An aspartate in a loop stands out at this site, with three consecutive serines of the starting antibody gathered around it. The target is a cupin-superfamily mannose-6-phosphate isomerase from Thiohalomonas denitrificans, possibly a single domain of it, and the binder is an antibody Fv. All structures and outcomes here are a model's predictions, plausible but untested by experiment.

Target sequence: MRTYTIMPENGFHVLGKSDRSEAATMVLEAGETTGGADNRHSGSDQWLYVLQGSGEATVGDASVGLTPGMLLLIEAGETHQVSASPDGPLQTLNFYAPPAY

Starting antibody: VH: EVQLQESGPSLVKPSQTLSLTCSVTGDSISSQSWSWIRKFPGNKLEYMGYIGVLGWTIYHPSLKSRISITRDTSKNQYYLQLNSVTTEDTATYYCARNQLYYWGQGTSVTVSS VL: DIVLTQSPATLSVTPGDSVSLSCRASQSISSSLHWYQQKSHESPRLLIKYASELASGIPSRFSGSGSGTDFTLSINSVETEDFGMYFCQQDYGSYRTFGGGTKLEIK

This is the structural model for those sequences.
Amino acid sequence: MRTYTIMPENGFHVLGKSDRSEAATMVLEAGETTGGADNRHSGSDQWLYVLQGSGEATVGDASVGLTPGMLLLIEAGETHQVSASPDGPLQTLNFYAPPAY
Amino acid sequence: EVQLQESGPSLVKPSQTLSLTCSVTGDSISSQSWSWIRKFPGNKLEYMGYIGVLGWTIYHPSLKSRISITRDTSKNQYYLQLNSVTTEDTATYYCARNQLYYWGQGTSVTVSS
Amino acid sequence: DIVLTQSPATLSVTPGDSVSLSCRASQSISSSLHWYQQKSHESPRLLIKYASELASGIPSRFSGSGSGTDFTLSINSVETEDFGMYFCQQDYGSYRTFGGGTKLEIK
Repeated sequence: MRTYTIMPENGFHVLGKSDRSEAATMVLEAGETTGGADNRHSGSDQWLYVLQGSGEATVGDASVGLTPGMLLLIEAGETHQVSASPDGPLQTLNFYAPPAY
Repeated sequence: EVQLQESGPSLVKPSQTLSLTCSVTGDSISSQSWSWIRKFPGNKLEYMGYIGVLGWTIYHPSLKSRISITRDTSKNQYYLQLNSVTTEDTATYYCARNQLYYWGQGTSVTVSS
Repeated sequence: DIVLTQSPATLSVTPGDSVSLSCRASQSISSSLHWYQQKSHESPRLLIKYASELASGIPSRFSGSGSGTDFTLSINSVETEDFGMYFCQQDYGSYRTFGGGTKLEIK
């Protein structure tokens, strides 16, 4: 059994993983966007949970607004890009099944 | 099927405000993000900016002081305002859904005295 | 700003020729590079997404390759409907830019 305290820091930080899953936090500064629209995990689903702040995710050709408590599934092979609103940072908790990192 | 149609004046005088409307069918504008792009004489394309699902805007830095993108969800429309236009703003203006898969047909705008 | 430089500016060919169009980015953009065709009096049409993925409904004679800074659009056996402008576009980071375009014209 392993426990983790969620202490979101700027950037992407893996919290831990097993053979079947991986957990990470991601914090984007106000107005910051993940590096490329070509982000995808060909072999892993990604569950993205919004801890705090607001933003927008683009998955393929569609967009969705991100607000606290929202849980987004990005399926294996789907491209995505995540942006924090200009008003403040976006803090997320992410799970990959299987591990991506 | 998502369709976008630009409308507005074809001629605007220098120093005035250019105002364009994009009418959207086949999608709810509140559920997506929407862009404006322009093509100058000489076939140069410029991404002007977008309005996001939650209503905030991102603008190209060169336009930030003069551009405004807004929307009216009850009309399923979004808008471009470009203040203090000059002849350099003469272009064909396109509306598009974000990721630029769906484009309007474009509207020609000439800025001339 | 991420600058995209397309070459050549104009490419004159005969139907049936195979051609390659170049797009170079001023910094690495991974595979966040998309290709559009624009024919006279039409809106841009997406051809290739993410450097190499053929967009829905696009003929297989179109293909894309590259990552990082150097990207290529290839047309195998050009058809008469292929003449027009071709643009690359990147969406790495917060805002998008377009290349200057390549005009594909009949010889």

Heavy-chain residues carry the prefix H:, light-chain residues carry L:, and target residues, such as that aspartate, D38, have none. Numbering runs sequentially along each chain rather than following an antibody scheme. Each mutant is built on and compared with the reference, the best design so far.

Q: In CDR-H2, H:Y50 grazes E56, and H:L54 rests against G65 and T67. What do H:Y50->H and H:L54->D do?

A: They are expected to hurt badly, and the model cannot place the mutant with confidence. Aspartate may be a poor substitute for leucine because a charge is costly to bury against a surface that offers no countercharge, though the histidine could also be responsible.

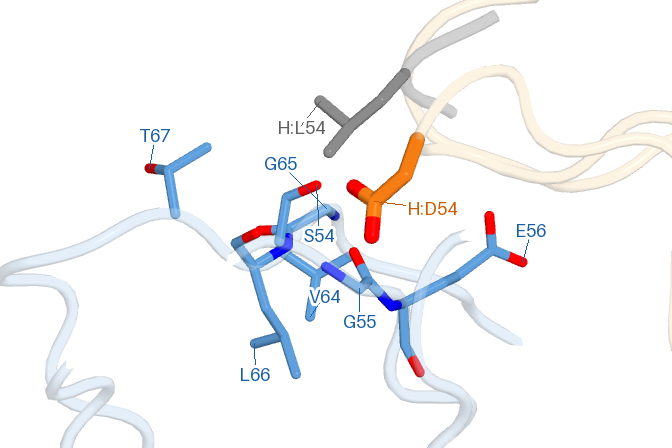
H:L54->D laid onto the starting pose near G65 and T67, with the old side chain gray, the new one orange and target residues blue. Here and below, any dashes link polar atoms that lie close in one sampled model; only those that persist from model to model count as bonds in the text.

Q: H:S33 in CDR-H1 hydrogen-bonds to E56 and S63, while L:S31 lies against D38 and bonds to it through its backbone. How does a mutant with H:S33->H and L:S31->K fare?

A: It is a far poorer predicted binder, with no reliable pose. Lysine near an aspartate looks attractive on paper, but any benefit may be outweighed by a histidine ring that cannot reproduce the serine's short hydrogen bonds.

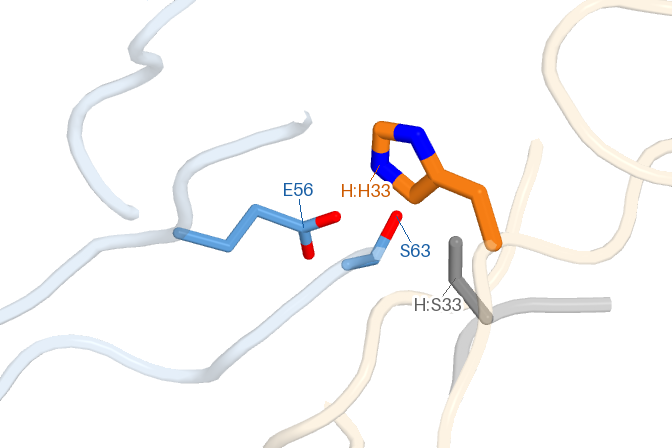
H:S33->H beside E56 and S63.

Q: H:Q32 touches A62 and hydrogen-bonds to the backbone of S63. L:G93 only brushes T33, G35 and Q81. What follows from H:Q32->L with L:G93->N?

A: The pair is expected to hurt severely, leaving the binding mode uncertain. Leucine has no amide to offer the target's backbone, and asparagine may crowd a spot that glycine fits. Either could explain the loss.

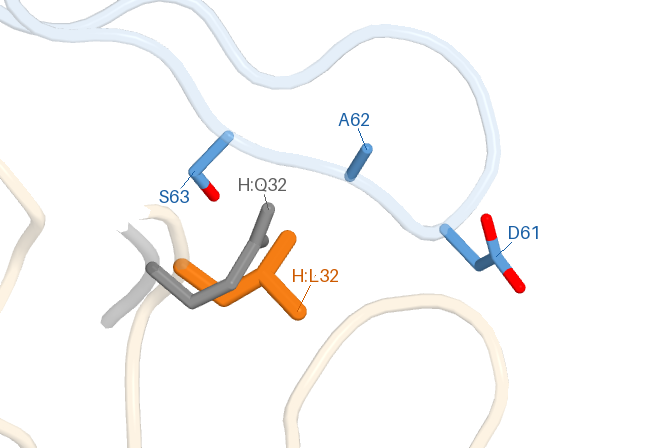
H:Q32->L laid onto the starting pose near D61, A62 and S63.

Q: H:Q32 and H:S33 both hydrogen-bond to S63, and also reach A62 and E56 respectively. What if they change together, as H:Q32->Y and H:S33->G?

A: Predicted binding is much poorer, and no trustworthy complex emerges. Glycine removes the serine's hydroxyl, while tyrosine puts a large ring in place of a flexible amide, so CDR-H1 probably no longer matches this strand.

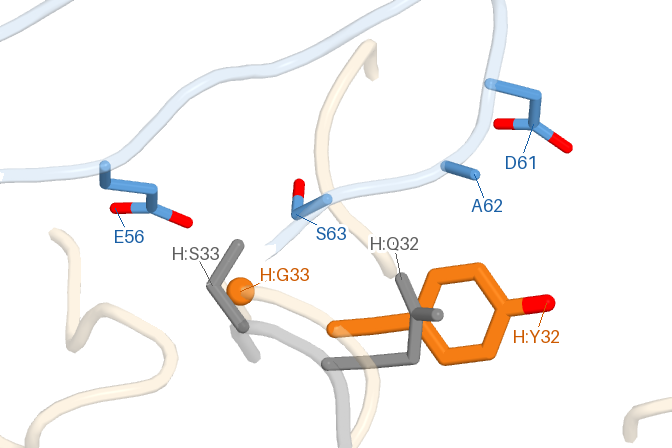
H:Q32->Y and H:S33->G near E56, D61, A62 and S63.

Q: Neither H:T57 nor H:I58 in CDR-H2 keeps steady contact with the target. Do H:T57->S and H:I58->L matter?

A: Yes, they are expected to help, and this mutant becomes the reference. H:L58 now packs against P86, and H:S57 just reaches it. Leucine branches farther from the backbone than isoleucine, which may let it meet the nonpolar proline ring. The gain comes even though H:W56 loses touch with S54 and H:R97 loses its hydrogen bond to the D61 backbone.

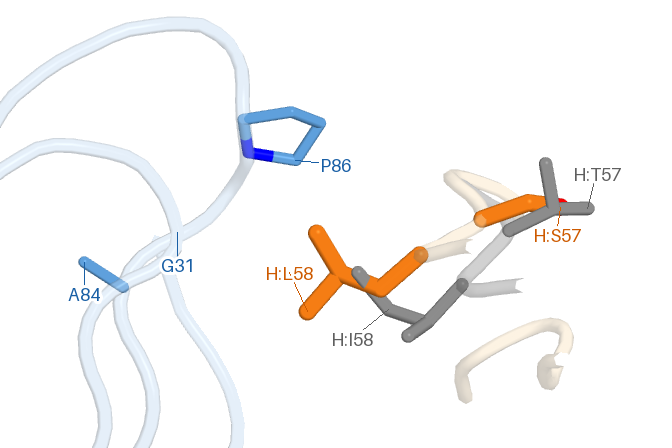
H:I58->L and H:T57->S near G31, A84 and P86.

Q: H:S33 still bonds to E56 and S63, and L:S30 hydrogen-bonds to D38. What comes of H:S33->D and L:S30->L?

A: The result is a much poorer predicted binder that the model cannot dock reliably. Aspartate would face the like charge of E56, and leucine cannot donate a hydrogen bond to D38, so both mutations plausibly work against the target's carboxylates.

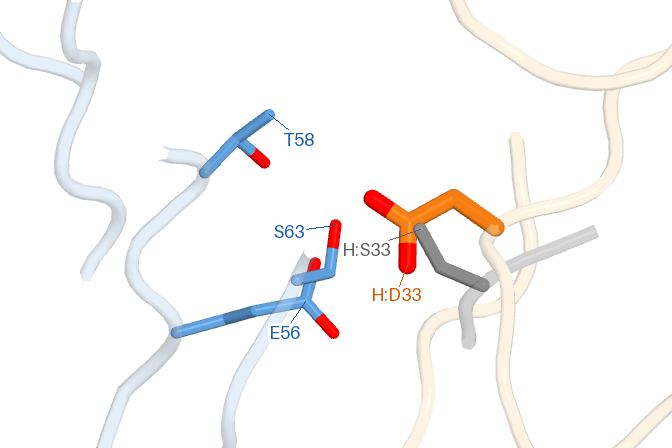
H:S33->D near E56, T58 and S63.

Q: Suppose H:S33->Y replaces the partner of E56 and S63, while H:Y101->N replaces a CDR-H3 ring lying against D61. What happens?

A: This is expected to hurt greatly, and the pose is again in doubt. Tyrosine keeps a hydroxyl but holds it much farther out than serine does, probably too far for the same bonds. Losing the ring beside D61 may contribute.

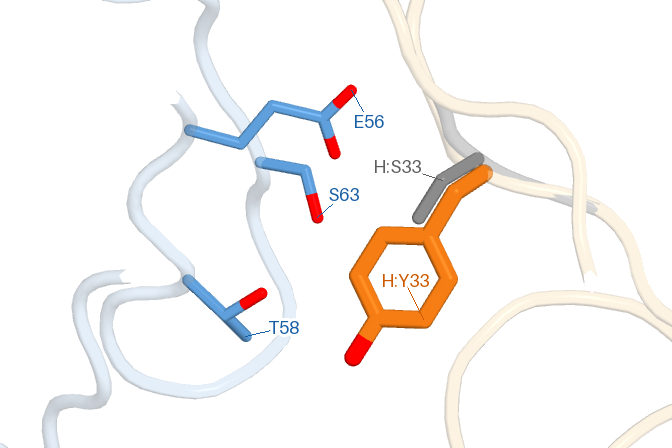
H:S33->Y near E56, T58 and S63.

Q: H:L54 packs against G65 and T67, whereas H:R97 now only grazes D61. What is the effect of H:L54->F and H:R97->L?

A: The mutant is a poorer predicted binder. H:F54 adds L66 to its contacts, H:L97 has no steady partner, and H:Q99 gains a hydrogen bond to S63. However, H:S33 loses its own bond to S63, and H:V53 slips off V64 and G65. The larger ring may gain contact at its neighbours' expense.

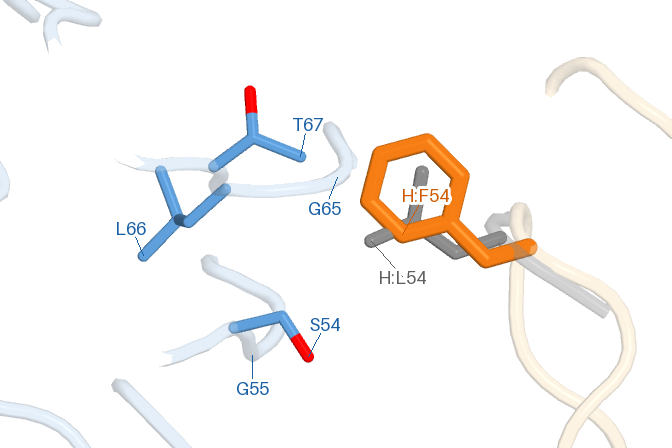
H:L54->F beside G65, L66 and T67.

Q: What about H:S33->I, at the serine bonded to E56 and S63, together with H:R97->G, at the arginine that grazes D61?

A: They are expected to hurt. H:I33 packs against E56 but cannot make the serine's hydrogen bonds, a likely cost. H:Q32 also loses its bond to S63, and L:D91 leaves A37. New contacts do not make up the difference: H:W56 meets A84, L:K49 forms a salt bridge with D61, and L:S94 bonds to T33.

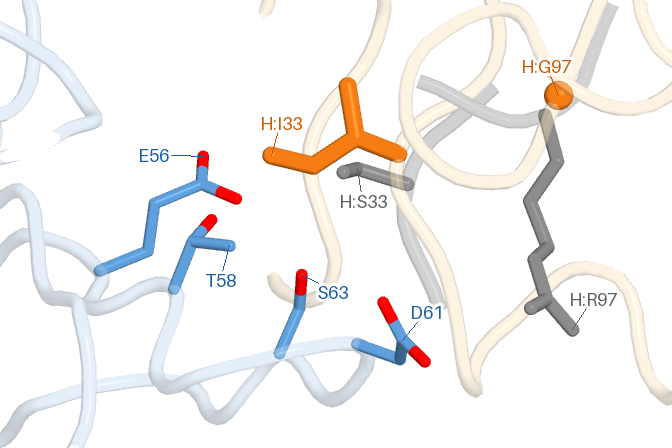
H:S33->I and H:R97->G near E56, T58, D61 and S63.

Q: H:G52 lightly touches E56, and L:S31 lies against D38 with a backbone hydrogen bond to it. Where do H:G52->A and L:S31->L lead?

A: To a better predicted binder, which becomes the reference. H:A52 still only brushes E56, L:L31 has no steady contact, and H:V53 loses V64, so the contacts do not explain the gain. Alanine might stiffen CDR-H2, but that is conjecture.

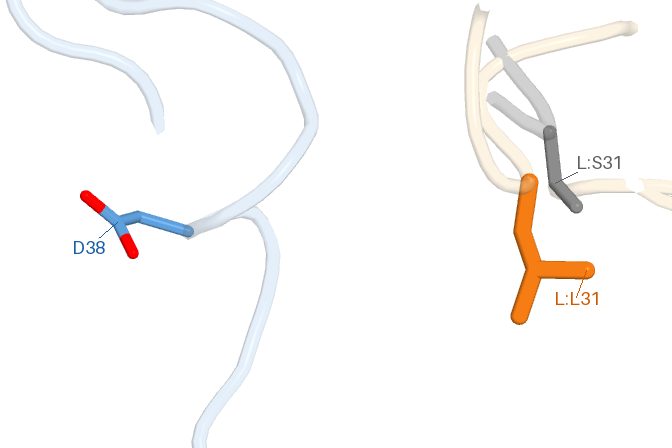
L:S31->L beside D38.

Q: H:A52 sits at the edge of E56, and H:Q99 in CDR-H3 packs against T58. How do H:A52->D and H:Q99->L turn out?

A: They are expected to hurt substantially, with no dependable pose remaining. The new aspartate may be repelled by E56, and leucine removes a polar tip from a position close to the G60 and D61 loop.

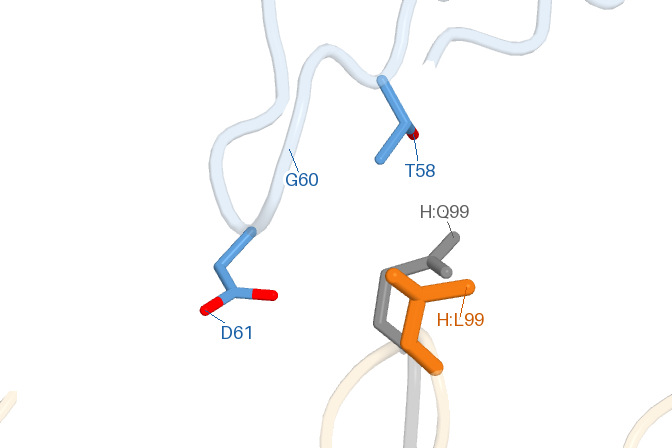
H:Q99->L near T58, G60 and D61.

Q: H:Y101 lies against D61, and L:R96 makes slight contact with Q81. What do H:Y101->D and L:R96->V change?

A: Predicted binding stays about level, and the reference is kept. H:D101 brings a like charge close to D61, L:V96 has no lasting contact, and both H:Q32 and H:S33 lose their bonds to S63. H:Q99 gains a bond to the D61 backbone, which may compensate, but the contacts do not fully explain this tolerance.

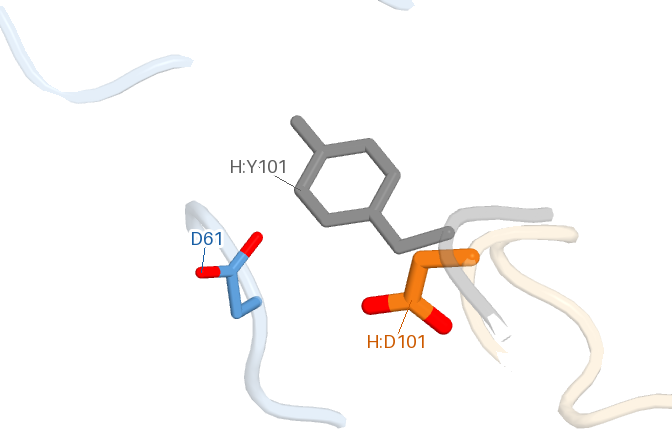
H:Y101->D beside D61.

Q: H:Q32 bonds to the backbone of S63, and H:A52 skims E56. What results from H:Q32->R combined with the reversal H:A52->G?

A: A poorer predicted binder. H:R32 bonds to the backbone of D61 instead, H:S33 loses S63, and H:G52 skims E56 as alanine did. The longer arginine may shift CDR-H1, or the loop next door may miss its alanine.

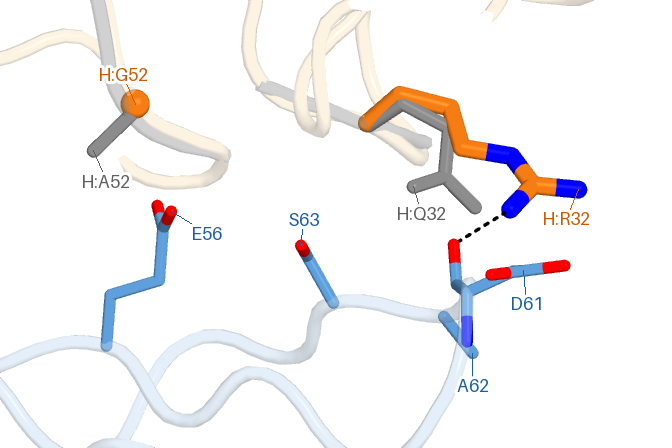
H:Q32->R and H:A52->G near E56, D61, A62 and S63.

Q: In this reference H:L54 packs on G65 and H:Q99 on T58. How does H:L54->F do when paired with H:Q99->A?

A: The combination is expected to hurt. H:F54 covers G65 and L66, H:A99 touches D61 rather than T58, and H:Y50 gains a hydrogen bond to S83. Alanine is probably too short to reach T58. Phenylalanine has now appeared in two poorer mutants, although never alone.

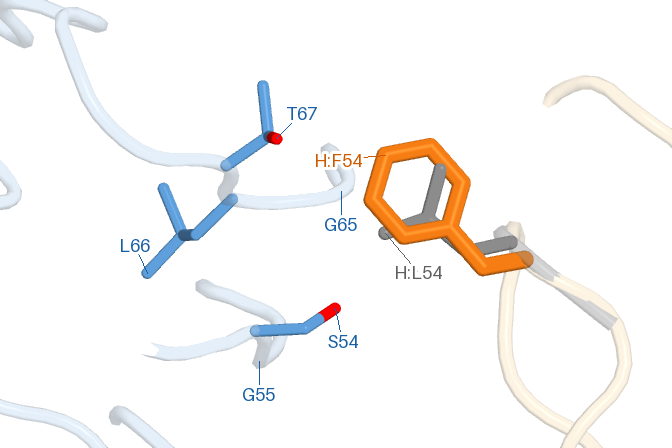
H:L54->F beside G65, L66 and T67.

Q: H:V53 touches S63 and makes a backbone hydrogen bond to E56, while H:L58 packs against G31 and P86. What do H:V53->P and H:L58->I bring?

A: The mutant is a poorer predicted binder. H:P53 packs against E56, S63, V64 and G65, but proline has no backbone NH, and the bond to E56 is gone. H:I58 loses steady contact, and the bonds from H:S33 to S63 and from L:S94 to the T33 backbone disappear. Wider packing apparently cannot repay these losses.

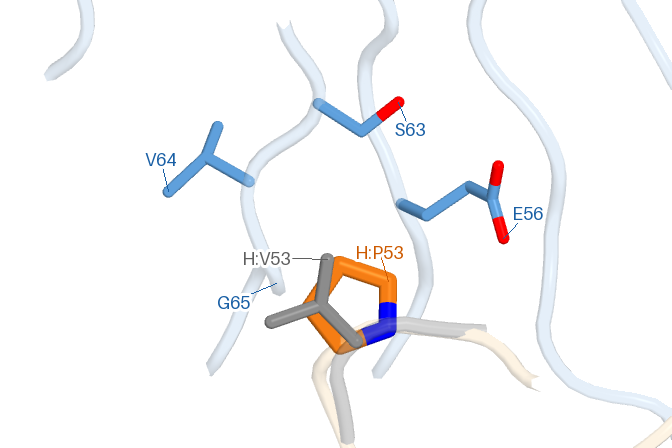
H:V53->P near E56, S63, V64 and G65.

Q: H:Q99 rests on T58, and L:D91 in CDR-L3 bonds to Q81 through its backbone. What happens with H:Q99->R and L:D91->E?

A: They are expected to help, and the mutant becomes the reference. H:R99 keeps T58 and adds a hydrogen bond to the G60 backbone. L:E91 keeps Q81, packs against A37 and forms a backbone-to-backbone bond with it. Nearby, L:S32 meets G36, and L:S94 bonds to T33 and the G31 backbone. Arginine's reach probably suits the G60 loop, and CDR-L3 seems to sit more snugly, but the two effects cannot be separated.

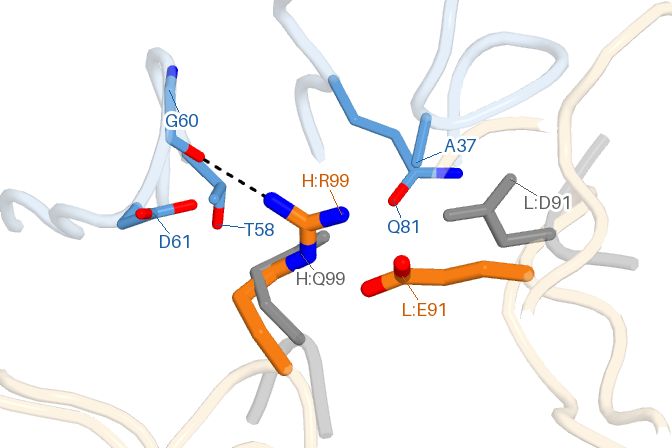
H:Q99->R and L:D91->E near A37, T58, G60, D61 and Q81.

That mutant is the best design overall, carrying H:G52->A, H:T57->S, H:I58->L, H:Q99->R, L:S31->L and L:D91->E. It is a far better predicted binder than the start, though confidence in its interface is only moderate.

Final antibody: VH: EVQLQESGPSLVKPSQTLSLTCSVTGDSISSQSWSWIRKFPGNKLEYMGYIAVLGWSLYHPSLKSRISITRDTSKNQYYLQLNSVTTEDTATYYCARNRLYYWGQGTSVTVSS VL: DIVLTQSPATLSVTPGDSVSLSCRASQSISLSLHWYQQKSHESPRLLIKYASELASGIPSRFSGSGSGTDFTLSINSVETEDFGMYFCQQEYGSYRTFGGGTKLEIK

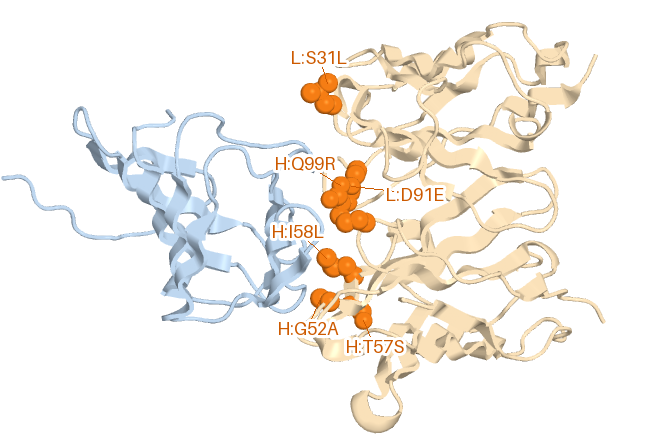
The whole final complex, with the target pale blue, the binder pale orange and side chains that differ from the start as orange spheres.

On the light chain, the predictions favor close hydrogen bonding along the target's loop from G31 to R40. The small hydroxyls of L:S30 and L:S32 hold D38, joined in the final model by the backbone of L:L31, and L:E53 pairs with R40. L:Y50 and L:Y92 lay aromatic rings against the loop, while the backbones of L:E91 and L:G93 bond to A37, G35 and Q81.

On the heavy chain, they favor nonpolar packing from CDR-H2: H:V53 with its backbone bond to E56, H:L54 on G65 and T67, H:W56 across G55, E56, S85 and P86, and H:L58 on G31 and P86. CDR-H3 does best with polar donors, H:N98 for D61 and S63 and the long H:R99 for G60. H:Q32 and H:S33 are not among the final contacts, yet every mutant replacing either is a poorer predicted binder, so both are safest kept.

Because mutations always come in pairs, the warnings are tentative. The predictions disfavor acidic side chains near E56, aspartate or phenylalanine at H:54, proline at H:53, and nonpolar replacements at H:99.